User: The target is a secreted protein, possibly just one domain of it: MVTMTARNPDAVEHTASPTVGAVMVDQRNGKVGVVMGHVGPYVQLRPPRGGREWDVPPEDVRPPTPTEELSAKVAVANRRWGR

The starting minibinder is: MSEKEKRELNKLLKKLLKKEIEEVERERPGEKDAIRTLKAAHSLVSRGYDITQPKPVSKNPAIRFLNEIWELLNQ

Predicted structure:
């Protein structure tokens, strides 16, 4: 009854549904993105500097380090250039 | 936020703004307003601008840009 296998009965839910606008990382490739929403079961991320969104399985989404987050937020703020 | 944490944030922000300037200059050299704003923001931070004490009423695009970064960090 314990926990050895998969060691993850509940692990999936922690990074699965981040708030739209949050910075997250696709841990499969290390790409940092901004959450745009969901496409079916996938989390949709957008590059902070713009470009094509991509879909990430929820289990492959991790929170950013402080450096990744700040870098992404600098880039996001920069994209709002017409203000 | 402690003084140590403010100094580390300032140091990281300076580094990341410089990286972003280099990226935009390489990838999007025609975005001159964005580059100008980034360079001004980098200069402010290099001179000790305290992003954690935002100035909510400013016409300076670099200050408004830095305020937005702080707001994004506090979400």
């Amino acid at each position: 009854m314990v926990t050895m296998t998969a060691r993850n009965p509940d692990a999936v839910e922690h990074t699965a549904s981040p708030t739209v606008g949050a910075v997250m990382v696709d841990q499969r490739n290390g790409k940092v993105g901004v959450v745009m929403g969901h496409v079916g079961p996938y989390v949709q991320l957008r590059p902070p500097r713009g470009g094509r969104e991509w879909d990430v399985p929820p289990e492959d989404v991790r929170p950013p380090t402080p450096t990744e987050e700040l870098s992404a937020k600098v880039a996001v703020a920069n994209r709002r250039w017409g203000r | 936020m402690s003084e140590k944490e403010k100094r580390e944030l300032n140091k990281l922000l300076k580094k990341l703004l410089k990286k972003e300037i280099e990226e935009v200059e390489r990838e999007r050299p025609g975005e001159k307003d964005a580059i100008r704003t980034l360079k001004a923001a980098h200069s402010l931070v290099s001179r000790g601008y305290d992003i954690t004490q935002p100035k909510p009423v400013s016409k300076n695009p670099a200050i408004r840009f830095l305020n937005e970064i702080w707001e994004l960090l506090n979400q």

Model: All structures and binding changes here are computed predictions, not measurements.

User: Is predicted binding gained or reduced with R64D in the binder?

Model: Neither; it's about unchanged. R64, in helix 3, has no steady contact with the target, while D64 rests against the target's W81. That contact brings no evident advantage, so the starting design remains the template, the best design so far and the basis for the next round.

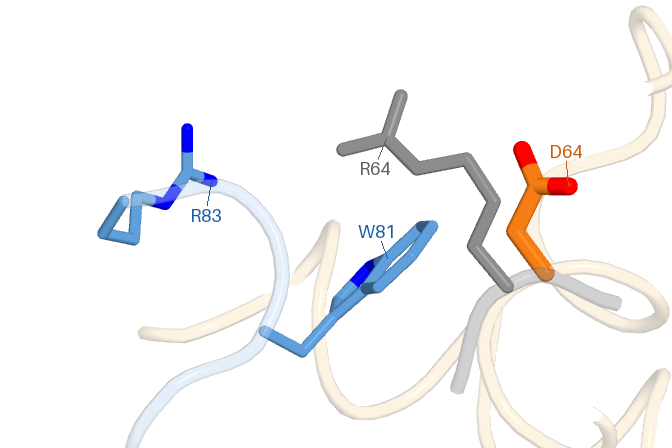
R64D near the target's W81 and R83, with the old side chain gray, the new one orange and target residues blue. These views use one predicted model apiece and draw its polar contacts as dashes; only those that persist from model to model count as bonds in the text.

User: Does K19E give the target a stronger predicted partner than the template?

Model: No, an equivalent one. Neither lysine nor glutamate at this helix 1 position keeps a steady target contact, which may be why reversing the charge matters so little. K19 stays.

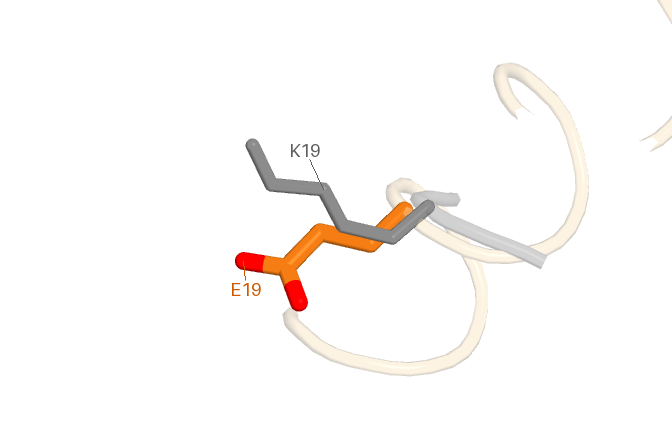
K19E, with no target residue close enough to be drawn.

User: Is the E68V/L72F variant expected to bind worse?

Model: Yes, it's predicted to bind worse. In helix 3, E68 lies against the target's A77 and forms a salt bridge with its R80. The binder's L72 touches the target's K73, V76 and A77, with a backbone hydrogen bond to K73. Valine removes the charge and phenylalanine adds bulk, but the variant has no reliable placement, and neither swap can be blamed alone.

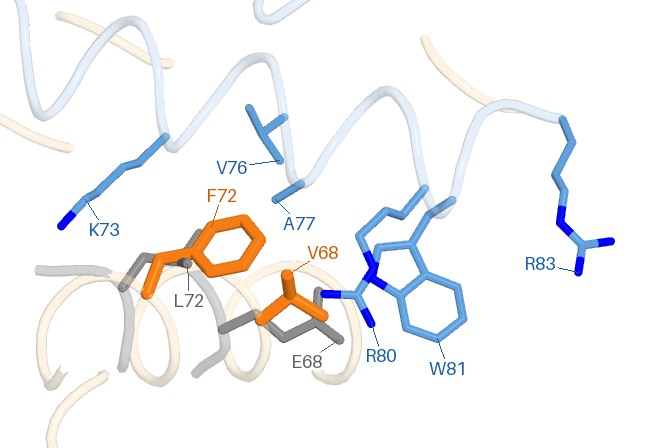
E68V/L72F with the target's K73, V76, A77, R80, W81 and R83.

User: Is L73Y a predicted gain-of-affinity swap?

Model: No, it reduces modelled affinity. The binder's L73, in helix 3, nestles against the target's L70 and K73. With tyrosine, the arrangement of the complex becomes uncertain. A larger ring with a polar tip probably fits poorly where leucine sits.

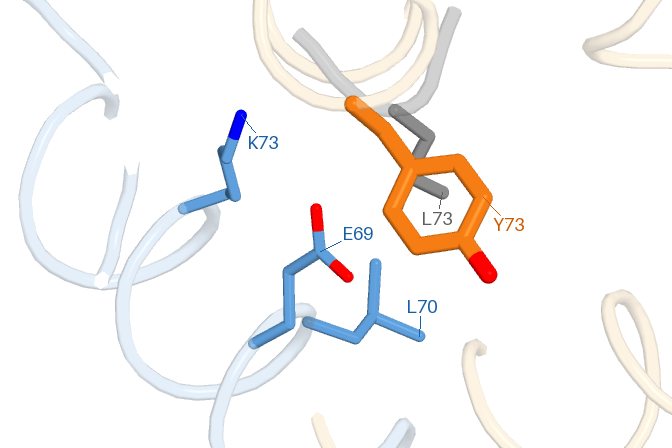
L73Y beside the target's E69, L70 and K73.

User: Is computed binding gained or reduced with R28K?

Model: Neither; it's about the same. R28 sits in a binder loop without a steady target contact, and K28 only grazes the target's R49. Elsewhere, the binder's L73 loses contact with the target's K73. The swap conserves charge at a peripheral position, which plausibly explains the tolerance, and it isn't kept.

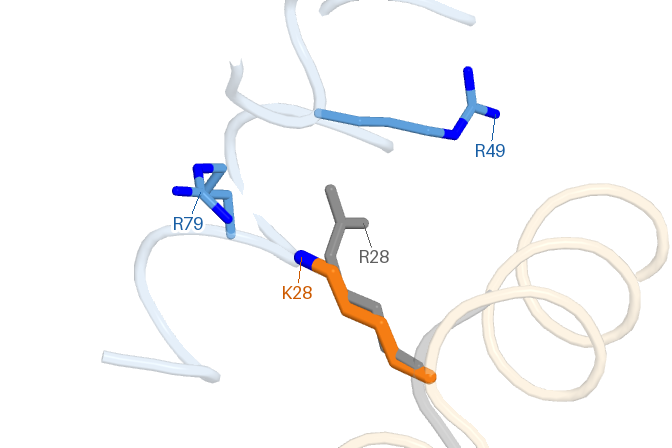
R28K near the target's R49 and R79.

User: Does R28F/L38I make a stronger partner in the predictions?

Model: No, a weaker one. The binder's R28 has no steady contact to lose, but L38, in helix 2, leans on the target's N78. Isoleucine branches closer to the backbone and may disturb that fit. The variant can't be placed with confidence, though, and the new phenylalanine could also be responsible.

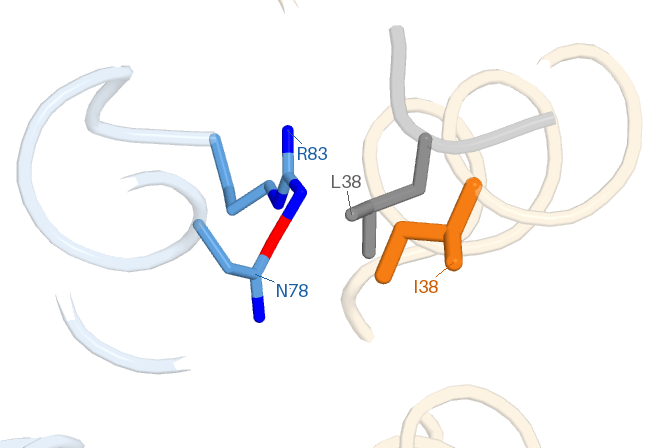
L38I with the target's N78 and R83.

User: Is the L72I variant predicted to bind worse?

Model: Yes, worse. The template's L72 lies across the target's K73, V76 and A77, whereas the isoleucine variant has no dependable bound arrangement. The two side chains are equal in size and both hydrophobic, so this position appears sensitive to shape.

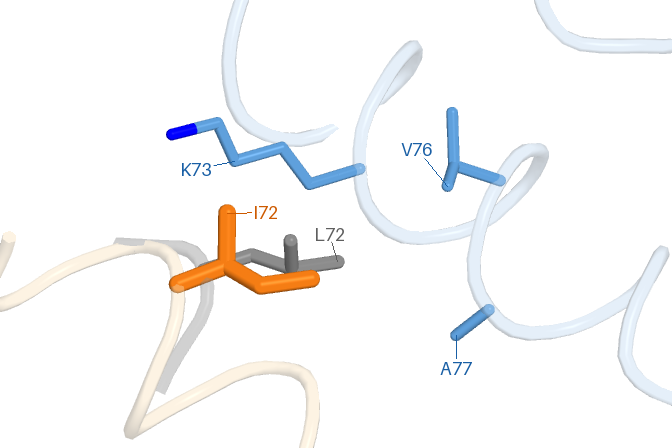
L72I laid onto the earlier design's pose, beside the target's K73, V76 and A77.

User: Does E20D count as a gain in computed affinity?

Model: No, computed affinity falls. E20, in helix 1, forms a salt bridge with the target's R49 and touches its V74 and A75. Aspartate keeps the charge but is a carbon shorter. Its contacts are uncertain, but it may lack the reach to do both jobs.

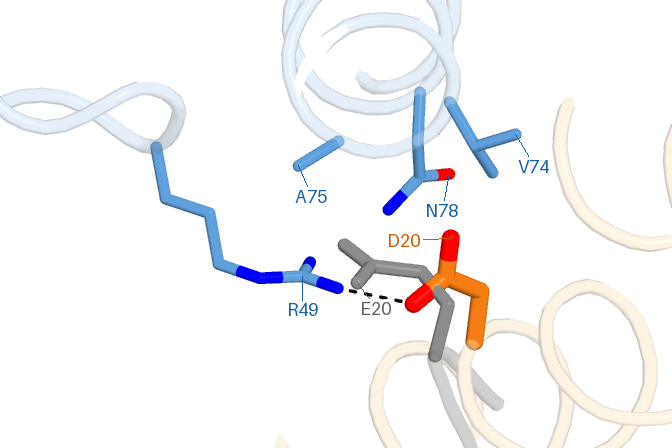
E20D among the target's R49, V74, A75 and N78.

User: Is predicted binding gained or reduced with E23I?

Model: Gained, by a large predicted margin. E23, in helix 1, lies against the target's R49 without forming a salt bridge, and I23 touches the same residue, so the contacts alone don't explain the gain. Arginine has a hydrocarbon stem as well as a charged tip, and isoleucine may cover that stem without the cost of pulling a glutamate away from water. E23I joins the template.

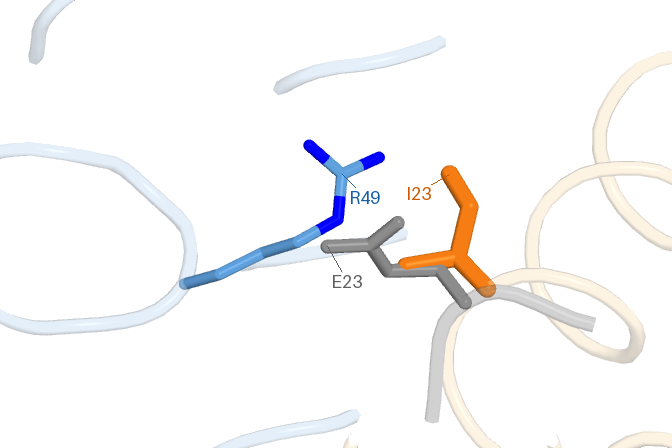
E23I beside the target's R49.

User: Does E20K give the target a stronger predicted partner than this template?

Model: No, a far weaker one. The swap puts a positive charge where the binder's E20 pairs with the target's R49 and rests on its V74 and A75. No trustworthy placement emerges, but trading attraction for repulsion is a likely cause. Together with E20D, this suggests that both charge and length matter.

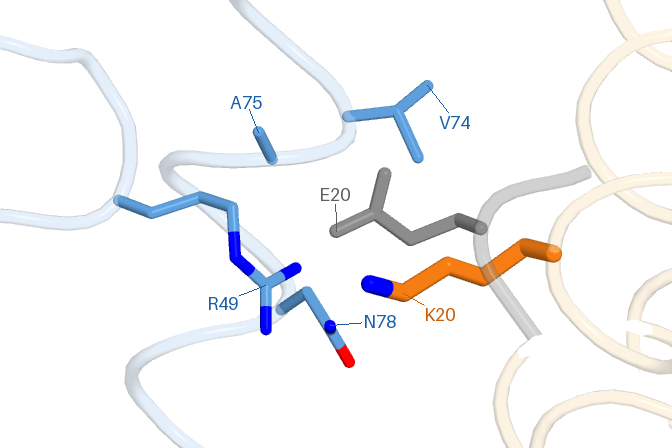
E20K among the target's R49, V74, A75 and N78.

User: Is the I23K variant expected to bind worse?

Model: Yes, far worse in the prediction. Like isoleucine, the lysine touches the target's R49, but it brings a positive charge close to that arginine's own. The binder's E20 also loses contact with the target's A75. Repulsion probably spoils a spot better suited to a nonpolar side chain, and I23 stays.

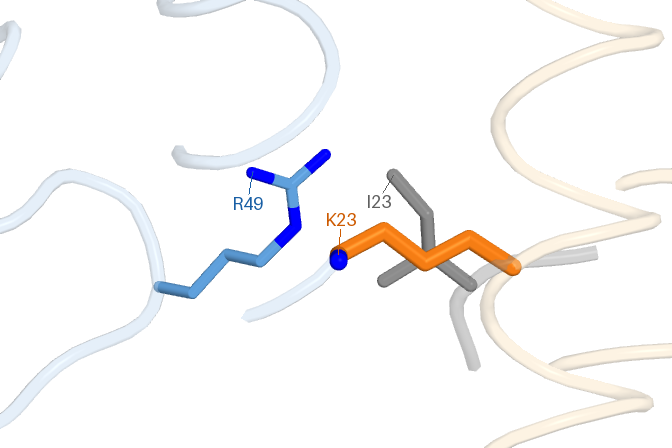
I23K beside the target's R49.

User: On the template carrying I23, is L73Y a predicted gain-of-affinity swap?

Model: No, modelled affinity drops sharply. The binder's L73 still meets the target's L70 and K73, and tyrosine again leaves the complex without a reliable arrangement. Losing in both backgrounds supports the idea that this spot suits the smaller leucine.

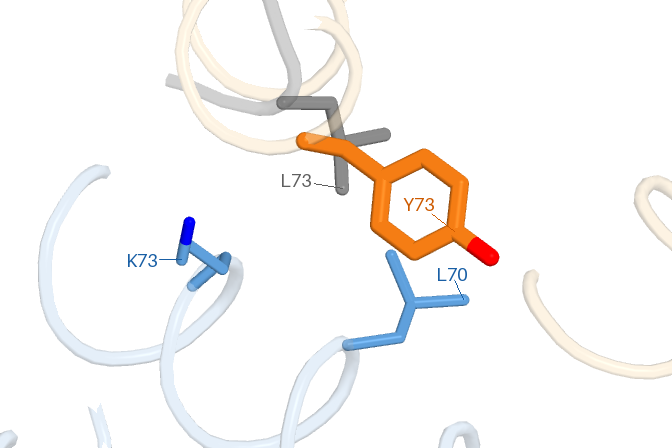
L73Y with the target's L70 and K73.

User: Is modelled binding gained or reduced with V24L/L72F?

Model: Modelled binding is greatly reduced. V24, in helix 1, only brushes the target's N78, while the binder's L72 touches the target's K73 and V76 and keeps its backbone hydrogen bond to K73. The new contacts can't be read with confidence. L72F appears in two losing pairs, which casts suspicion on the ring, but neither round isolates it.

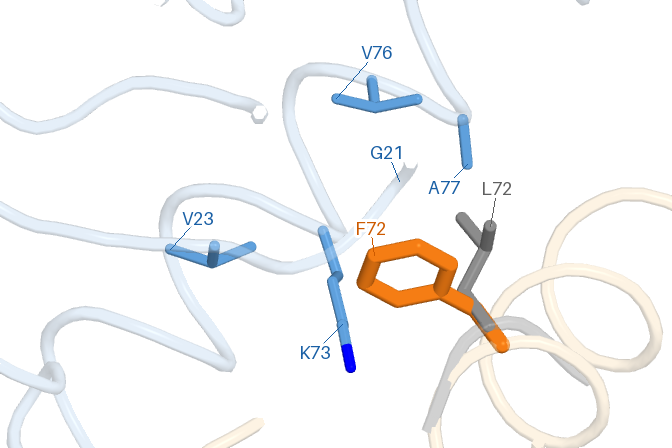
L72F laid onto the earlier design's pose, with the target's G21, V23, K73, V76 and A77.

User: Does L16A/E68R give the target a stronger predicted partner?

Model: Yes, a stronger one. In helix 1, L16 touches the target's L70 and S71, while the smaller A16 meets its L70 and V74. The binder's L12 also loses contact with the target's T67 and L70. In helix 3, R68 still rests on the target's A77, but the salt bridge to its R80 gives way to neighbouring positive charges.

These contacts don't readily explain a gain. Alanine might let helix 1 settle differently, but neither swap can take the credit alone. Both enter the template.

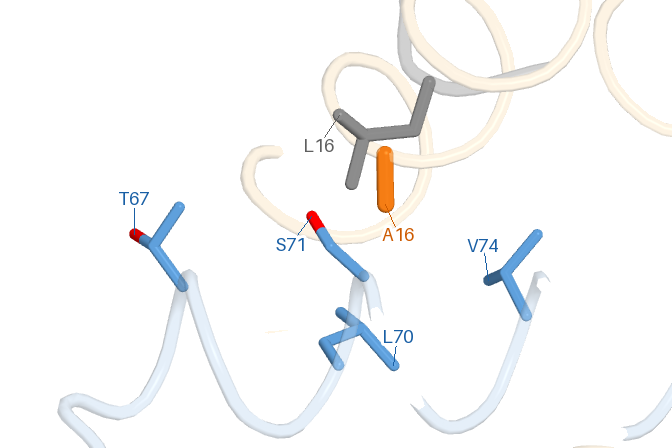
L16A with the target's T67, L70, S71 and V74.

User: Is the A16L/P61F variant predicted to bind worse?

Model: Yes, worse. The restored leucine touches the target's T67, L70 and S71 but gives up alanine's contact with its V74, and the binder's L12 regains the target's T67 and L70. In helix 3, F61 presses on the target's W81, which P61 only skims. Meanwhile, the binder's T37 loses contact with W81, and its R28 is no longer near the like charge of the target's R83.

Added contacts evidently don't guarantee a better fit. The result is consistent with a preference for alanine at position 16, but F61 could be responsible too. Neither swap is kept.

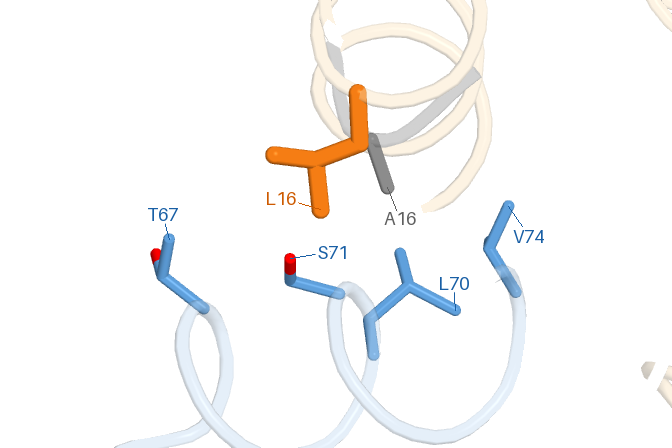
A16L with the target's T67, L70, S71 and V74.

User: Is R68M a gain-of-affinity swap in the predictions?

Model: Yes, predicted affinity improves. The binder's R68 touches the target's A77 and holds its charge near the target's R80. M68 keeps the A77 contact and also lies against R80 and the neighbouring W81. The binder's P61 now settles on W81 too, and its R28 is no longer close to the target's R83. Flexible, uncharged methionine probably relieves repulsion while covering nonpolar surface. R68M joins the template.

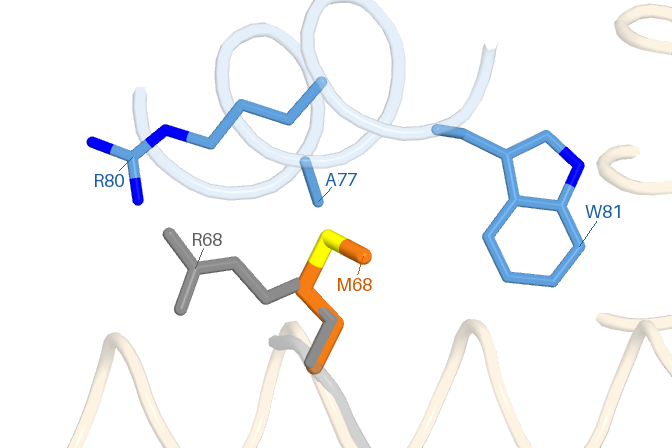
R68M with the target's A77, R80 and W81.

User: Which design ranks best overall?

Model: The one carrying L16A/E23I/E68M relative to the start, and it is predicted to bind far better than the start does. Its sequence is: MSEKEKRELNKLLKKALKKEIEIVERERPGEKDAIRTLKAAHSLVSRGYDITQPKPVSKNPAIRFLNMIWELLNQ

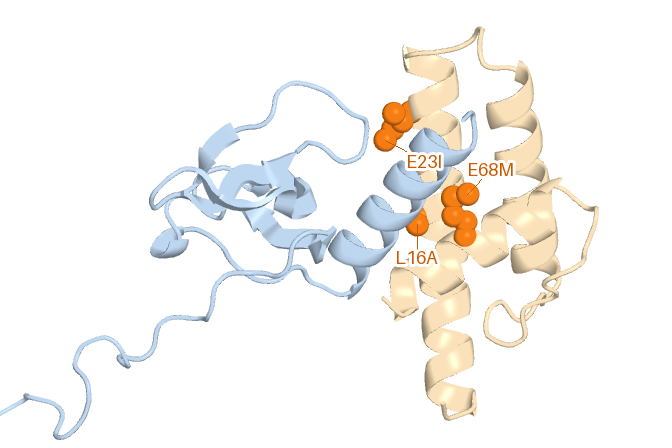
The whole final complex, with the target pale blue, the binder pale orange and side chains that differ from the start as orange spheres.

User: What does this target want from a binder?

Model: The predictions favor mostly nonpolar cover along the target's helix from P66 to W81, plus a salt bridge to its loop residue R49. In the confidently modelled final interface, binder helix 1 sets L12, L13 and A16 along the target's P66, L70 and V74. Helix 2 puts T37 on the target's W81 and L38 on its N78. Helix 3 spans the target's L70 to W81 with P61, R64, F65, M68, I69, L72 and L73. Several of these positions are never varied, so their role rests on contacts alone.

Around the target's R49, the predictions favor glutamate at binder position 20 for charge and reach, and isoleucine at 23 for nonpolar contact. In helix 3, they favor methionine over arginine at 68, and leucine at 72 and 73. Small alanine at 16 is favored only on the evidence of paired swaps, while 19, 28 and 64 tolerate the single swaps tried.

The predictions argue against lysine at 20 or 23, the shorter aspartate at 20, isoleucine at 72 and tyrosine at 73. Phenylalanine at 72 also looks best avoided, though with less certainty.